# Editing an antibody Fv against PqqD

The target was coenzyme PQQ synthesis protein D (PqqD) from Eubacteriales.

Target sequence: MDKFARQIIYSNNNVNKFFLSPYIDIEIGDDGIIVERSDDGKFIMLGNHDTSSMLRILRDLREGVTFDELKKKVEIELNEEDALTWIRALYQKGIIE

Starting Fv, with the heavy and light chains each numbered sequentially: VH: EVQLQQSGTVLARPGASVKMSCEASGYTSTKVYIHWVKQRPGQGLEWIGAIDLKTGKTSYIQKFKGKAKLTAVTSTTSVYMELSSLTNEDSAVYYCTLQDKKGSYTYWGQGTLVTVSA VL: EIVLTQSPVTLSVTPGDSVSLSCRASRDVFFLLHWFQQTSHESPRLLIKYISTLVSGIPSRFSGSGSGTDFTLSINSVETEDFGMYFCQQDDELPLTFGGGTKLEIK

Computed backbone of the complex, before any changes:
């Protein structure tokens, strides 16, 4: 079982929640949200979704969310067909932890 | 280009109902909401509610639940707002505005003036 | 619901002056704070979105700043066309709410 799969189980059992990484900085441009990791200088564009809806999800992640909560928000508010793959990408890119 | 065209001025008696329209055109997004905002003369802006044009799903601020009813025609880009049981407090200009991923709150209708008098 | 408190209620200035308008939220609204202008008898006009992003076609003399609960709209060298009402608005949570407005008027 990989590290992400363990994190899902832990978050849904209230052992731990998913959080926005403390090492990211957020910029908002015309084409979407730019996330820069302050510890390594890399940046990632989150641009295929409604900016206000995406920002609300990022705000909720500052407070912490379970995987089931996050998956529902991504499916409903972002209209994302494959929420698991989308969330895994954020985890692998170090945007959430 | 996006345009929002609202229906004309309404004069109504207390206790009546009014139905006004907002026709949206020129947008390219598939997920679009129309928001409605009330402004009494010399007063600020008050959000009433919103409707998802694709699904017809609505949300309202509590004070307008049962007062305002938002509907959309699924085959067109027209939204309607019905206000019921009119009182003098309903005399205002009512605006519609569009939310999509490119132009949220950039495009507004010209407003519909509603005057309620005995 | 989130209350937005704008100050001052009225600003009287001479064209060419630079001004700052304040908006305070009753709780953290993250980046989800927008500024509108409304001149007499017209629909609101979006000036600044997401605290500081200038909307296309809006003059560069307008700028926005702040974070969390305290936000500022700045106008560098006010022009005669700028007189009117200014509102802040949040869309962090429903119901969407507006500030009470600041009237910018000629001295």
């Amino acid at each position: 079982m990989d590290k992400f799969a363990r994190q899902i189980i832990y978050s849904n059992n209230n052992v731990n929640k998913f959080f926005l990484s403390p090492y990211i900085d957020i910029e908002i441009g015309d084409d979407g949200i730019i996330v820069e990791r302050s510890d390594d200088g890399k940046f990632i564009m989150l641009g295929n979704h409604d900016t206000s809806s995406m920002l609300r999800i990022l705000r909720d992640l500052r407070e912490g969310v379970t995987f089931d909560e996050l998956k529902k928000k991504v499916e409903i508010e972002l209209n994302e067909e494959d929420a698991l793959t989308w969330i895994r990408a954020l985890y692998q890119k170090g945007i959430i932890e | 280009e996006v345009q929002l065209q609202q229906s004309g001025t309404v004069l109504a008696r207390p206790g009546a109902s009014v139905k006004m329209s907002c026709e949206a055109s020129g947008y390219t997004s598939t997920k679009v909401y129309i928001h409605w905002v009330k402004q009494r003369p010399g007063q600020g802006l008050e959000w009433i509610g919103a409707i998802d044009l694709k699904t017809g799903k609505t949300s309202y601020i509590q004070k307008f639940k049962g007062k305002a009813k938002l509907t959309a025609v699924t085959s067109t880009t027209s939204v309607y707002m019905e206000l019921s049981s009119l009182t003098n407090e309903d005399s205002a200009v009512y605006y519609c505005t569009l939310q999509d991923k490119k132009g949220s709150y950039t495009y507004w209708g010209q407003g519909t003036l509603v005057t309620v008098s005995a | 619901e989130i209350v937005l408190t704008q100050s001052p209620v009225t600003l009287s200035v001479t064209p060419g002056d630079s001004v700052s308008l304040s908006c305070r939220a009753s709780r953290d609204v993250f980046f989800l704070l927008h500024w509108f202008q409304q001149t007499s008898h017209e629909s609101p006009r979006l000036l600044i979105k997401y605290i500081s992003t200038l909307v296309s076609g809006i003059p560069s003399r307008f700028s926005g700043s702040g974070s969390g609960t305290d936000f500022t709209l700045s106008i560098n060298s006010v022009e005669t066309e700028d007189f009117g009402m200014y509102f802040c608005q949040q869309d962090d949570e429903l119901p969407l709410t507006f500030g009470g407005g600041t009237k910018l008027e000629i001295k």

All structures and binding effects described here were computed, and none was measured.

1. Light D92N was predicted to bind more tightly than the starting design. Light Asp92, in CDR-L3, had formed a salt bridge with Arg59 on a helix of the target. Asparagine, nearly the same shape but neutral, hydrogen-bonded to that arginine through both its side chain and its backbone. Light Thr53 also came to rest against target Gly29. A charge pair is not automatically the best option, since charged groups are costly to pull out of water, and the amide may have offered a better balance here. This design became the template, the base for further edits.

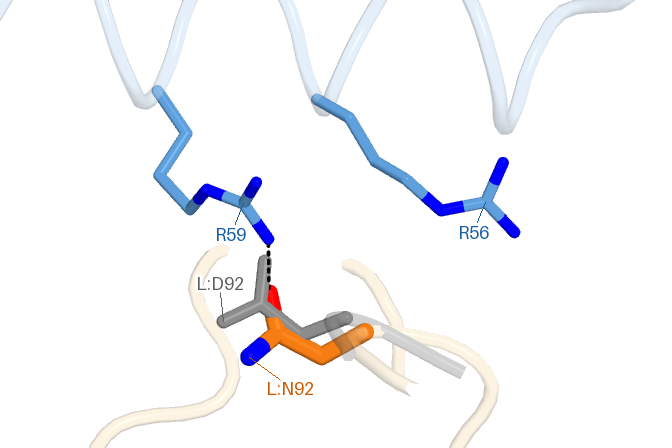
Light D92N with target Arg56 and Arg59, showing the old side chain in gray, the new one in orange and the target's residues in blue. These views use one predicted model apiece and draw its polar contacts as dashes; some don't hold up in repeat predictions, and the text doesn't count them.

2. With light F31G, computed binding went down sharply. In the template, light Phe31 of CDR-L1 lay against target Ile26 and Ile28, on a strand, and Leu55, on the helix. With glycine there, the Fv had no reliably predicted placement on the target. Glycine has no side chain to cover this hydrophobic patch and also makes a loop more flexible, and either effect could have contributed. The edit was dropped.

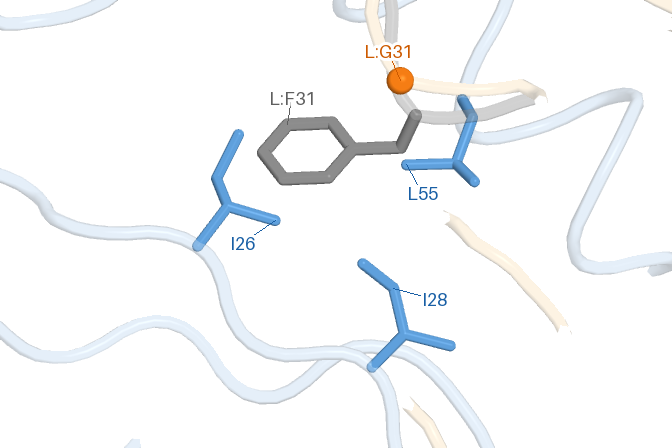
Light F31G, overlaid on the template's pose, with target Ile26, Ile28 and Leu55.

3. Light Y50I came out far behind the template in the prediction. Light Tyr50, in CDR-L2, had done two jobs: it packed against target Ile28, Thr51, Ser52 and Leu55, and it hydrogen-bonded to the side chain and backbone of Ser52. The isoleucine design gave no trustworthy model of the complex. Isoleucine is hydrophobic, but it lacks both the flat ring and the hydroxyl, so it probably could not fill either role well. Tyrosine stayed.

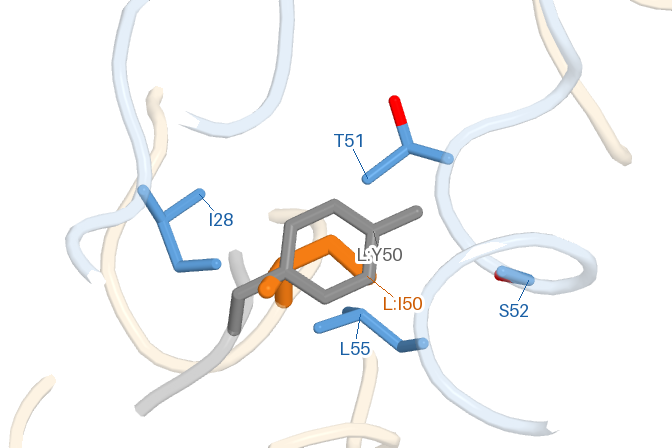
Light Y50I with target Ile28, Thr51, Ser52 and Leu55.

4. Light F30K made a much poorer predicted binder. Light Phe30, in CDR-L1, had rested along the target helix against Leu55, Leu58, Arg59 and Arg62. An aromatic ring suits such a surface because it can lie against both leucines and the flat, elongated side chains of arginines. After the edit, the Fv was modelled in a different pose, with light Lys30 against target Tyr91. Losing the ring and bringing a positive charge toward the arginines were both plausible causes, and the template was unchanged.

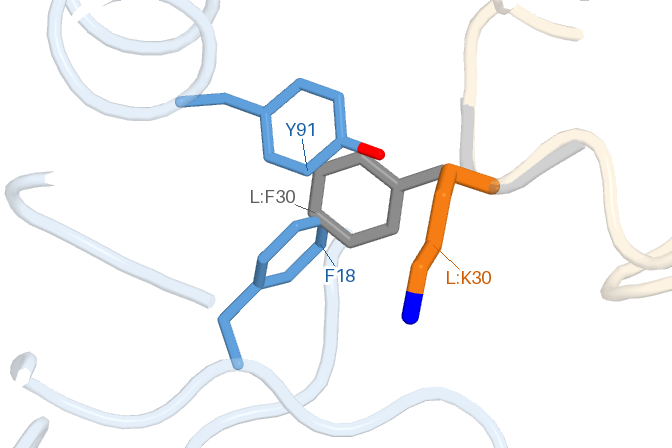
Light F30K, with the template superimposed on the variant, beside target Phe18 and Tyr91.

5. Heavy K31R left computed binding about level with the template. Heavy Lys31, in CDR-H1, had made no persistent contact with the target, whereas arginine reached the backbone of target Ile76 and formed a hydrogen bond. The edit preserved the charge and added a contact, yet brought no clear gain. A bond at the edge of an interface may do little more than replace one with water, while restraining a flexible side chain. The edit was not kept.

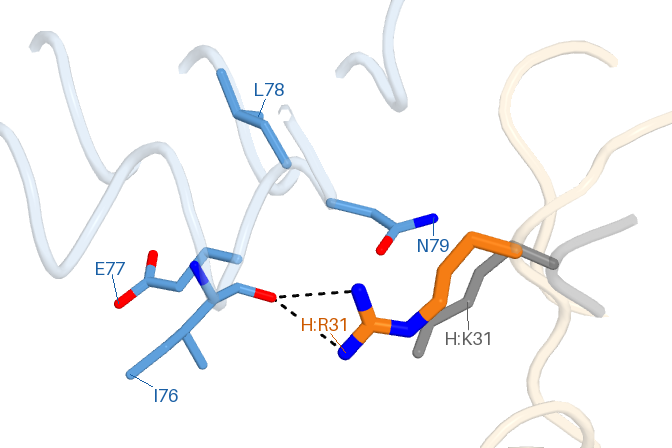
Heavy K31R with target Ile76, Glu77, Leu78 and Asn79.

6. Light F30I was predicted to bind much more weakly. The phenylalanine's packing against target Leu55, Leu58, Arg59 and Arg62 gave way to a model in which the Fv could not be placed with confidence. Unlike lysine, isoleucine brought no charge, so repulsion could not account for both results. The position seemed to need the reach and broad face of the ring, which a short, branched hydrophobic side chain could not supply. Phenylalanine was retained.

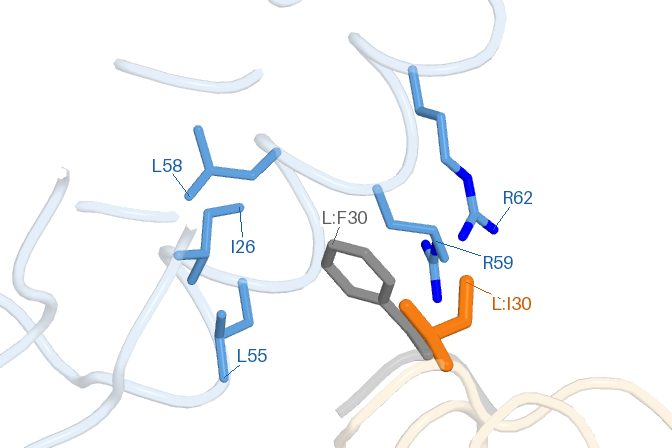
Light F30I, overlaid on the template's pose, with target Ile26, Leu55, Leu58, Arg59 and Arg62.

7. Computed binding fell steeply with light D91T. Light Asp91, in CDR-L3, had hydrogen-bonded to target Ser52 and held target Arg56 through a salt bridge and a hydrogen bond from its own backbone. No dependable pose emerged with threonine, which can form hydrogen bonds but has neither the charge nor the shape of a carboxylate. The neighboring light position 92 had done better in the prediction without its acid, but this aspartate appeared to be a true anchor. It stayed in the template.

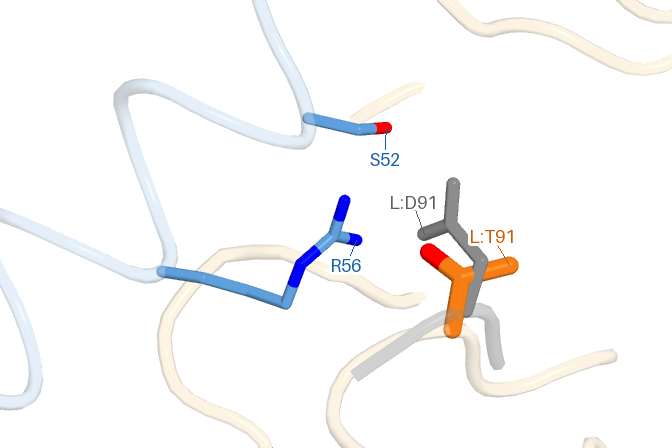
Light D91T with target Ser52 and Arg56.

8. Light Y50M was a far poorer predicted binder than the template. Methionine is longer and more adaptable than isoleucine, and it can often mold itself to a hydrophobic site. Even so, the model did not settle on a convincing complex. The likely reason was that a flexible chain could reproduce neither tyrosine's rigid contact with target Ile28, Thr51 and Leu55 nor its hydrogen bonds to Ser52. The edit was set aside.

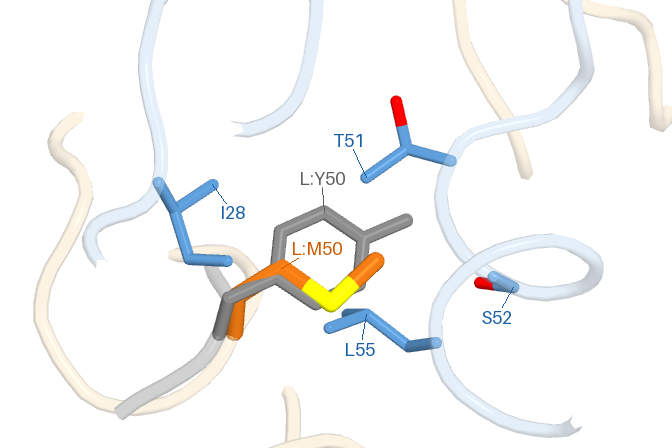
Light Y50M with target Ile28, Thr51, Ser52 and Leu55.

9. Light T53K came out roughly even with the template in the prediction. Light Thr53, in CDR-L2, had hydrogen-bonded to the backbone of target Ile28 and touched Gly29. Lysine kept the Gly29 contact, gave up the hydrogen bond and formed a salt bridge with target Asp30. Meanwhile, light Lys49 lost its own salt bridge to that same aspartate. The new charge pair thus seemed only to replace an existing one, and threonine remained.

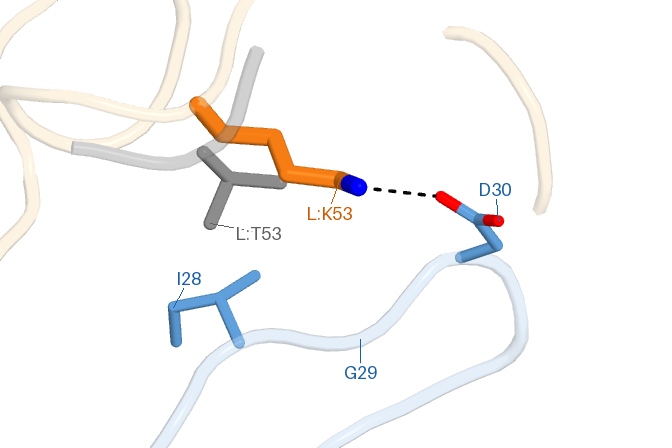
Light T53K with target Ile28, Gly29 and Asp30.

10. With light Y50R, the design was predicted to bind far more weakly. Arginine is long, has a planar tip and donates hydrogen bonds, so it shares some features with tyrosine. However, the contacts with target Ile28, Thr51, Ser52 and Leu55 were replaced by no credible binding arrangement. A charged group was probably a poor substitute for an aromatic ring on this partly hydrophobic surface. The template kept its tyrosine.

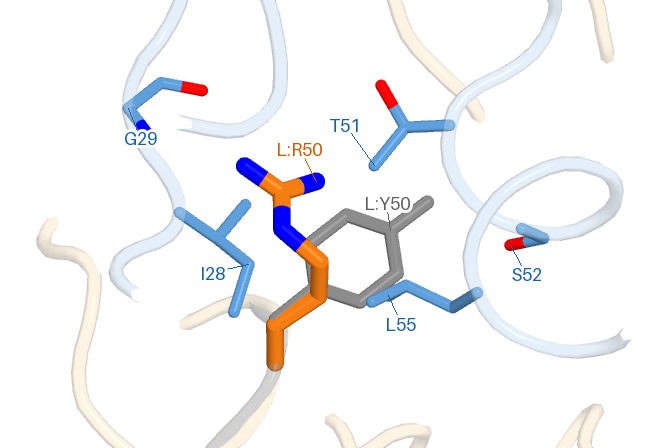
Light Y50R, overlaid on the template's pose, with target Ile28, Gly29, Thr51, Ser52 and Leu55.

11. Light Y50V sent computed binding down by a wide margin. Valine is smaller still than isoleucine, and it too left the position of the Fv uncertain. It was presumably too short to span the surface from target Ile28 to Leu55, and its side chain had nothing to offer the polar groups of Ser52. Together with the isoleucine and methionine designs, it suggested that hydrophobicity alone was not enough here. It was discarded.

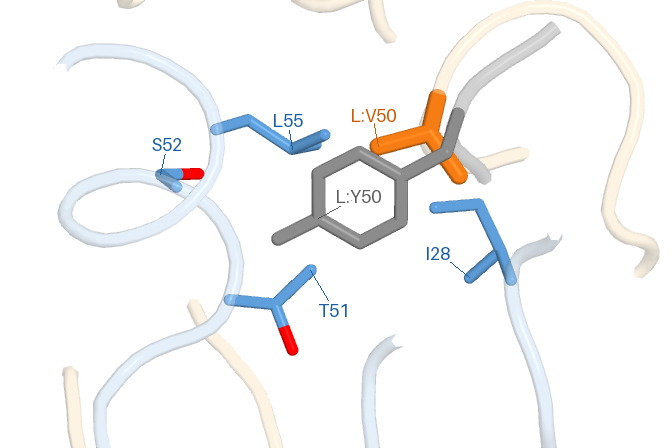
Light Y50V with target Ile28, Thr51, Ser52 and Leu55.

12. Light N92W finished well behind the template in the prediction. Light Asn92 had hydrogen-bonded to target Arg59 through its side chain and backbone, while the tryptophan design yielded no reliable complex. Tryptophan can stack against arginine when there is room. Here its bulk may have crowded the spot where CDR-L3 met the target helix, right next to light Asp91. Asparagine was kept.

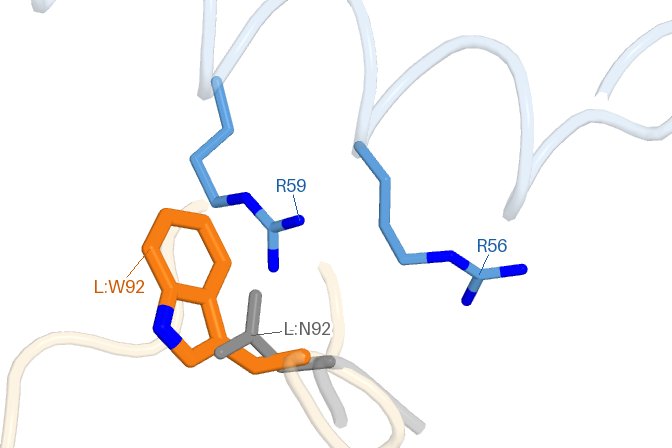
Light N92W with target Arg56 and Arg59.

13. Light N92T was predicted to bind more weakly, though the drop was smaller than with tryptophan. Like asparagine, threonine hydrogen-bonded to target Arg59 through both side chain and backbone, so the contacts did not explain the difference. Its shorter, branched side chain may have given less favorable geometry. Of the residues modelled at this position, the neutral amide fared best, and it remained in the template.

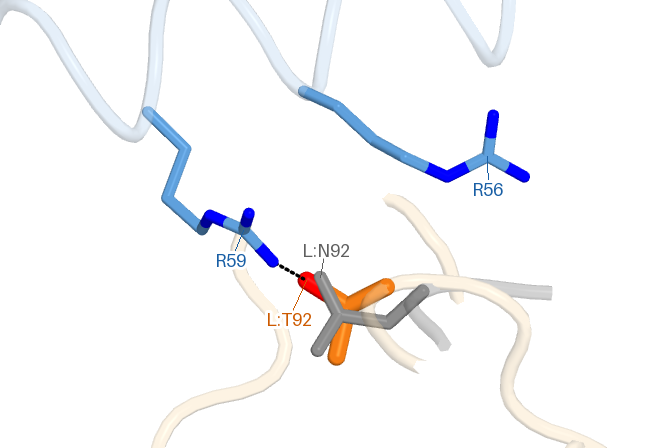
Light N92T with target Arg56 and Arg59.

14. Heavy K54E raised computed binding above that of the template. Heavy Lys54, in CDR-H2, had no lasting contact with the target, and glutamate only grazed Asn79 in a target loop. Elsewhere, the backbone of heavy Lys101 in CDR-H3 gained a hydrogen bond to the backbone of target Thr51. So light a touch on Asn79 hardly explained the gain. Reversing the charge may have improved the overall electrostatics or let the heavy chain sit a little differently. This design, carrying light D92N + heavy K54E, became the template.

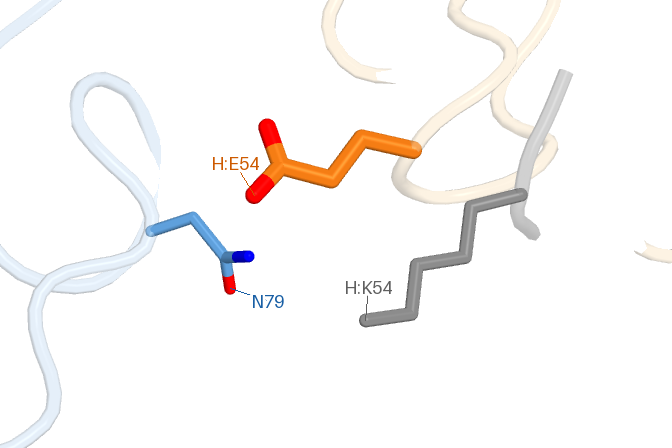
Heavy K54E, with the earlier template superimposed on the variant, beside target Asn79.

15. Light Y50E was a much poorer predicted binder than the new template. Glutamate still touched target Ser52 and Leu55, hydrogen-bonded to Ser52 and added a salt bridge with Arg56. However, tyrosine's contacts with Ile28, Thr51 and the Ser52 backbone disappeared, and the pose shifted. Light Phe30 picked up target Ile26, and light Leu32 moved off Ser52 onto Arg56 and Arg59. Heavy Lys101 lost both its packing on target Asp50 and its backbone bond to Thr51. The new contacts apparently could not make up for the ring, which seemed to hold the wider interface in register. The edit was dropped.

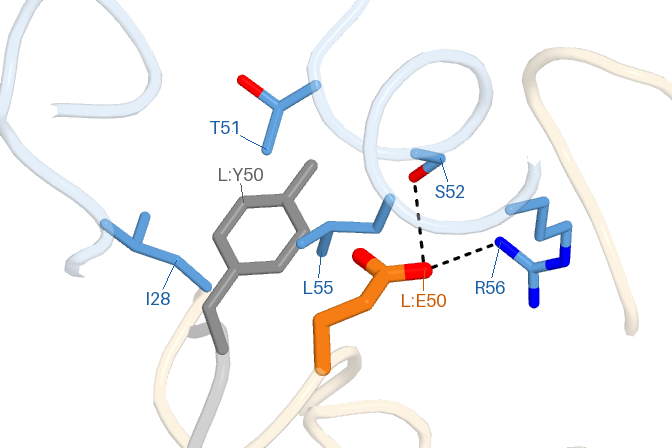
Light Y50E with target Ile28, Thr51, Ser52, Leu55 and Arg56.

16. Light F30H was predicted to bind far more weakly than the template. In place of phenylalanine's contacts with target Leu55, Leu58, Arg59 and Arg62, histidine packed against and hydrogen-bonded to target Tyr91 in a different pose. Histidine is aromatic, but its ring is smaller and more polar. With the lysine and isoleucine results, this suggested that the site called for a ring that was both large and nonpolar. The template was retained.

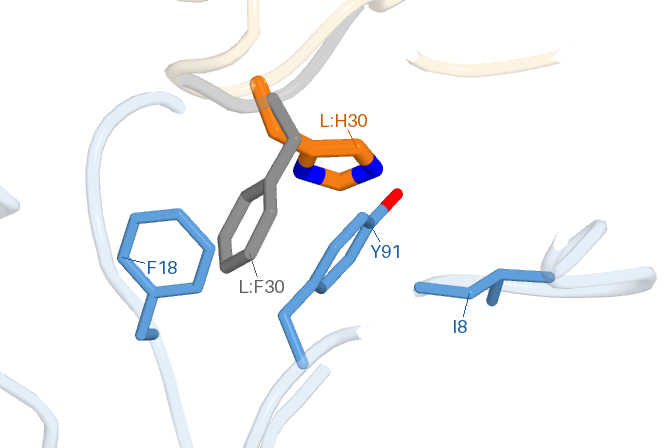
Light F30H, with the template superimposed on the variant, beside target Ile8, Phe18 and Tyr91.

The best design overall was design 14, with light D92N + heavy K54E. It was predicted to bind much more tightly than the starting Fv, and its interface was modelled with moderate confidence.

Final sequence: VH: EVQLQQSGTVLARPGASVKMSCEASGYTSTKVYIHWVKQRPGQGLEWIGAIDLETGKTSYIQKFKGKAKLTAVTSTTSVYMELSSLTNEDSAVYYCTLQDKKGSYTYWGQGTLVTVSA VL: EIVLTQSPVTLSVTPGDSVSLSCRASRDVFFLLHWFQQTSHESPRLLIKYISTLVSGIPSRFSGSGSGTDFTLSINSVETEDFGMYFCQQDNELPLTFGGGTKLEIK

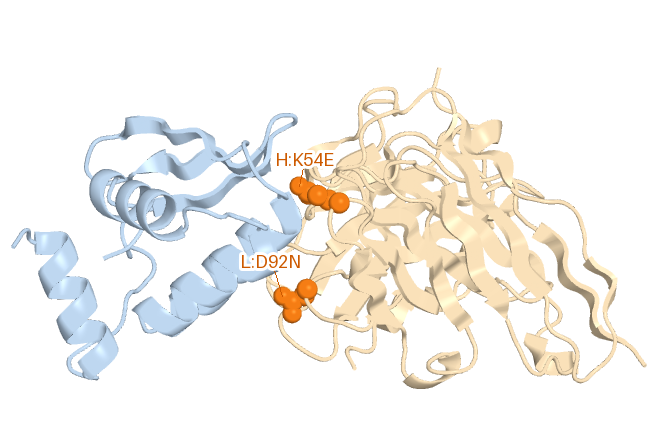
The whole final complex, with the target in pale blue, the binder in pale orange and the side chains at light D92N and heavy K54E as orange spheres.

The predictions favored a binder that covered the target helix from Thr51 to Arg62, and the nearby strand at Ile26 and Ile28, with aromatic rings from the light chain. Light Phe30 lay along the helix, light Phe31 spanned helix and strand, and light Tyr50 combined packing with hydrogen bonds to target Ser52. Every replacement tried at these positions sharply lowered computed binding, although only glycine was tried at light 31.

Around that core, the predictions favored an aspartate at light 91 for target Ser52 and Arg56, and a compact, neutral asparagine at light 92 for Arg59. Light Asp28, paired with target Arg62, and light Leu32, against Ser52 and Leu55, supported the interface but were never varied. On the heavy chain, Lys101 met target Asp50 and Thr51, and glutamate was preferred to lysine at position 54 for reasons that remained uncertain.

The changes to avoid, by these predictions, were trading the rings for smaller, aliphatic or charged side chains, removing the acid at light 91, and putting a bulky or branched residue at light 92. Extra polar contacts at the rim, from heavy Arg31 or light Lys53, left computed binding about where it was.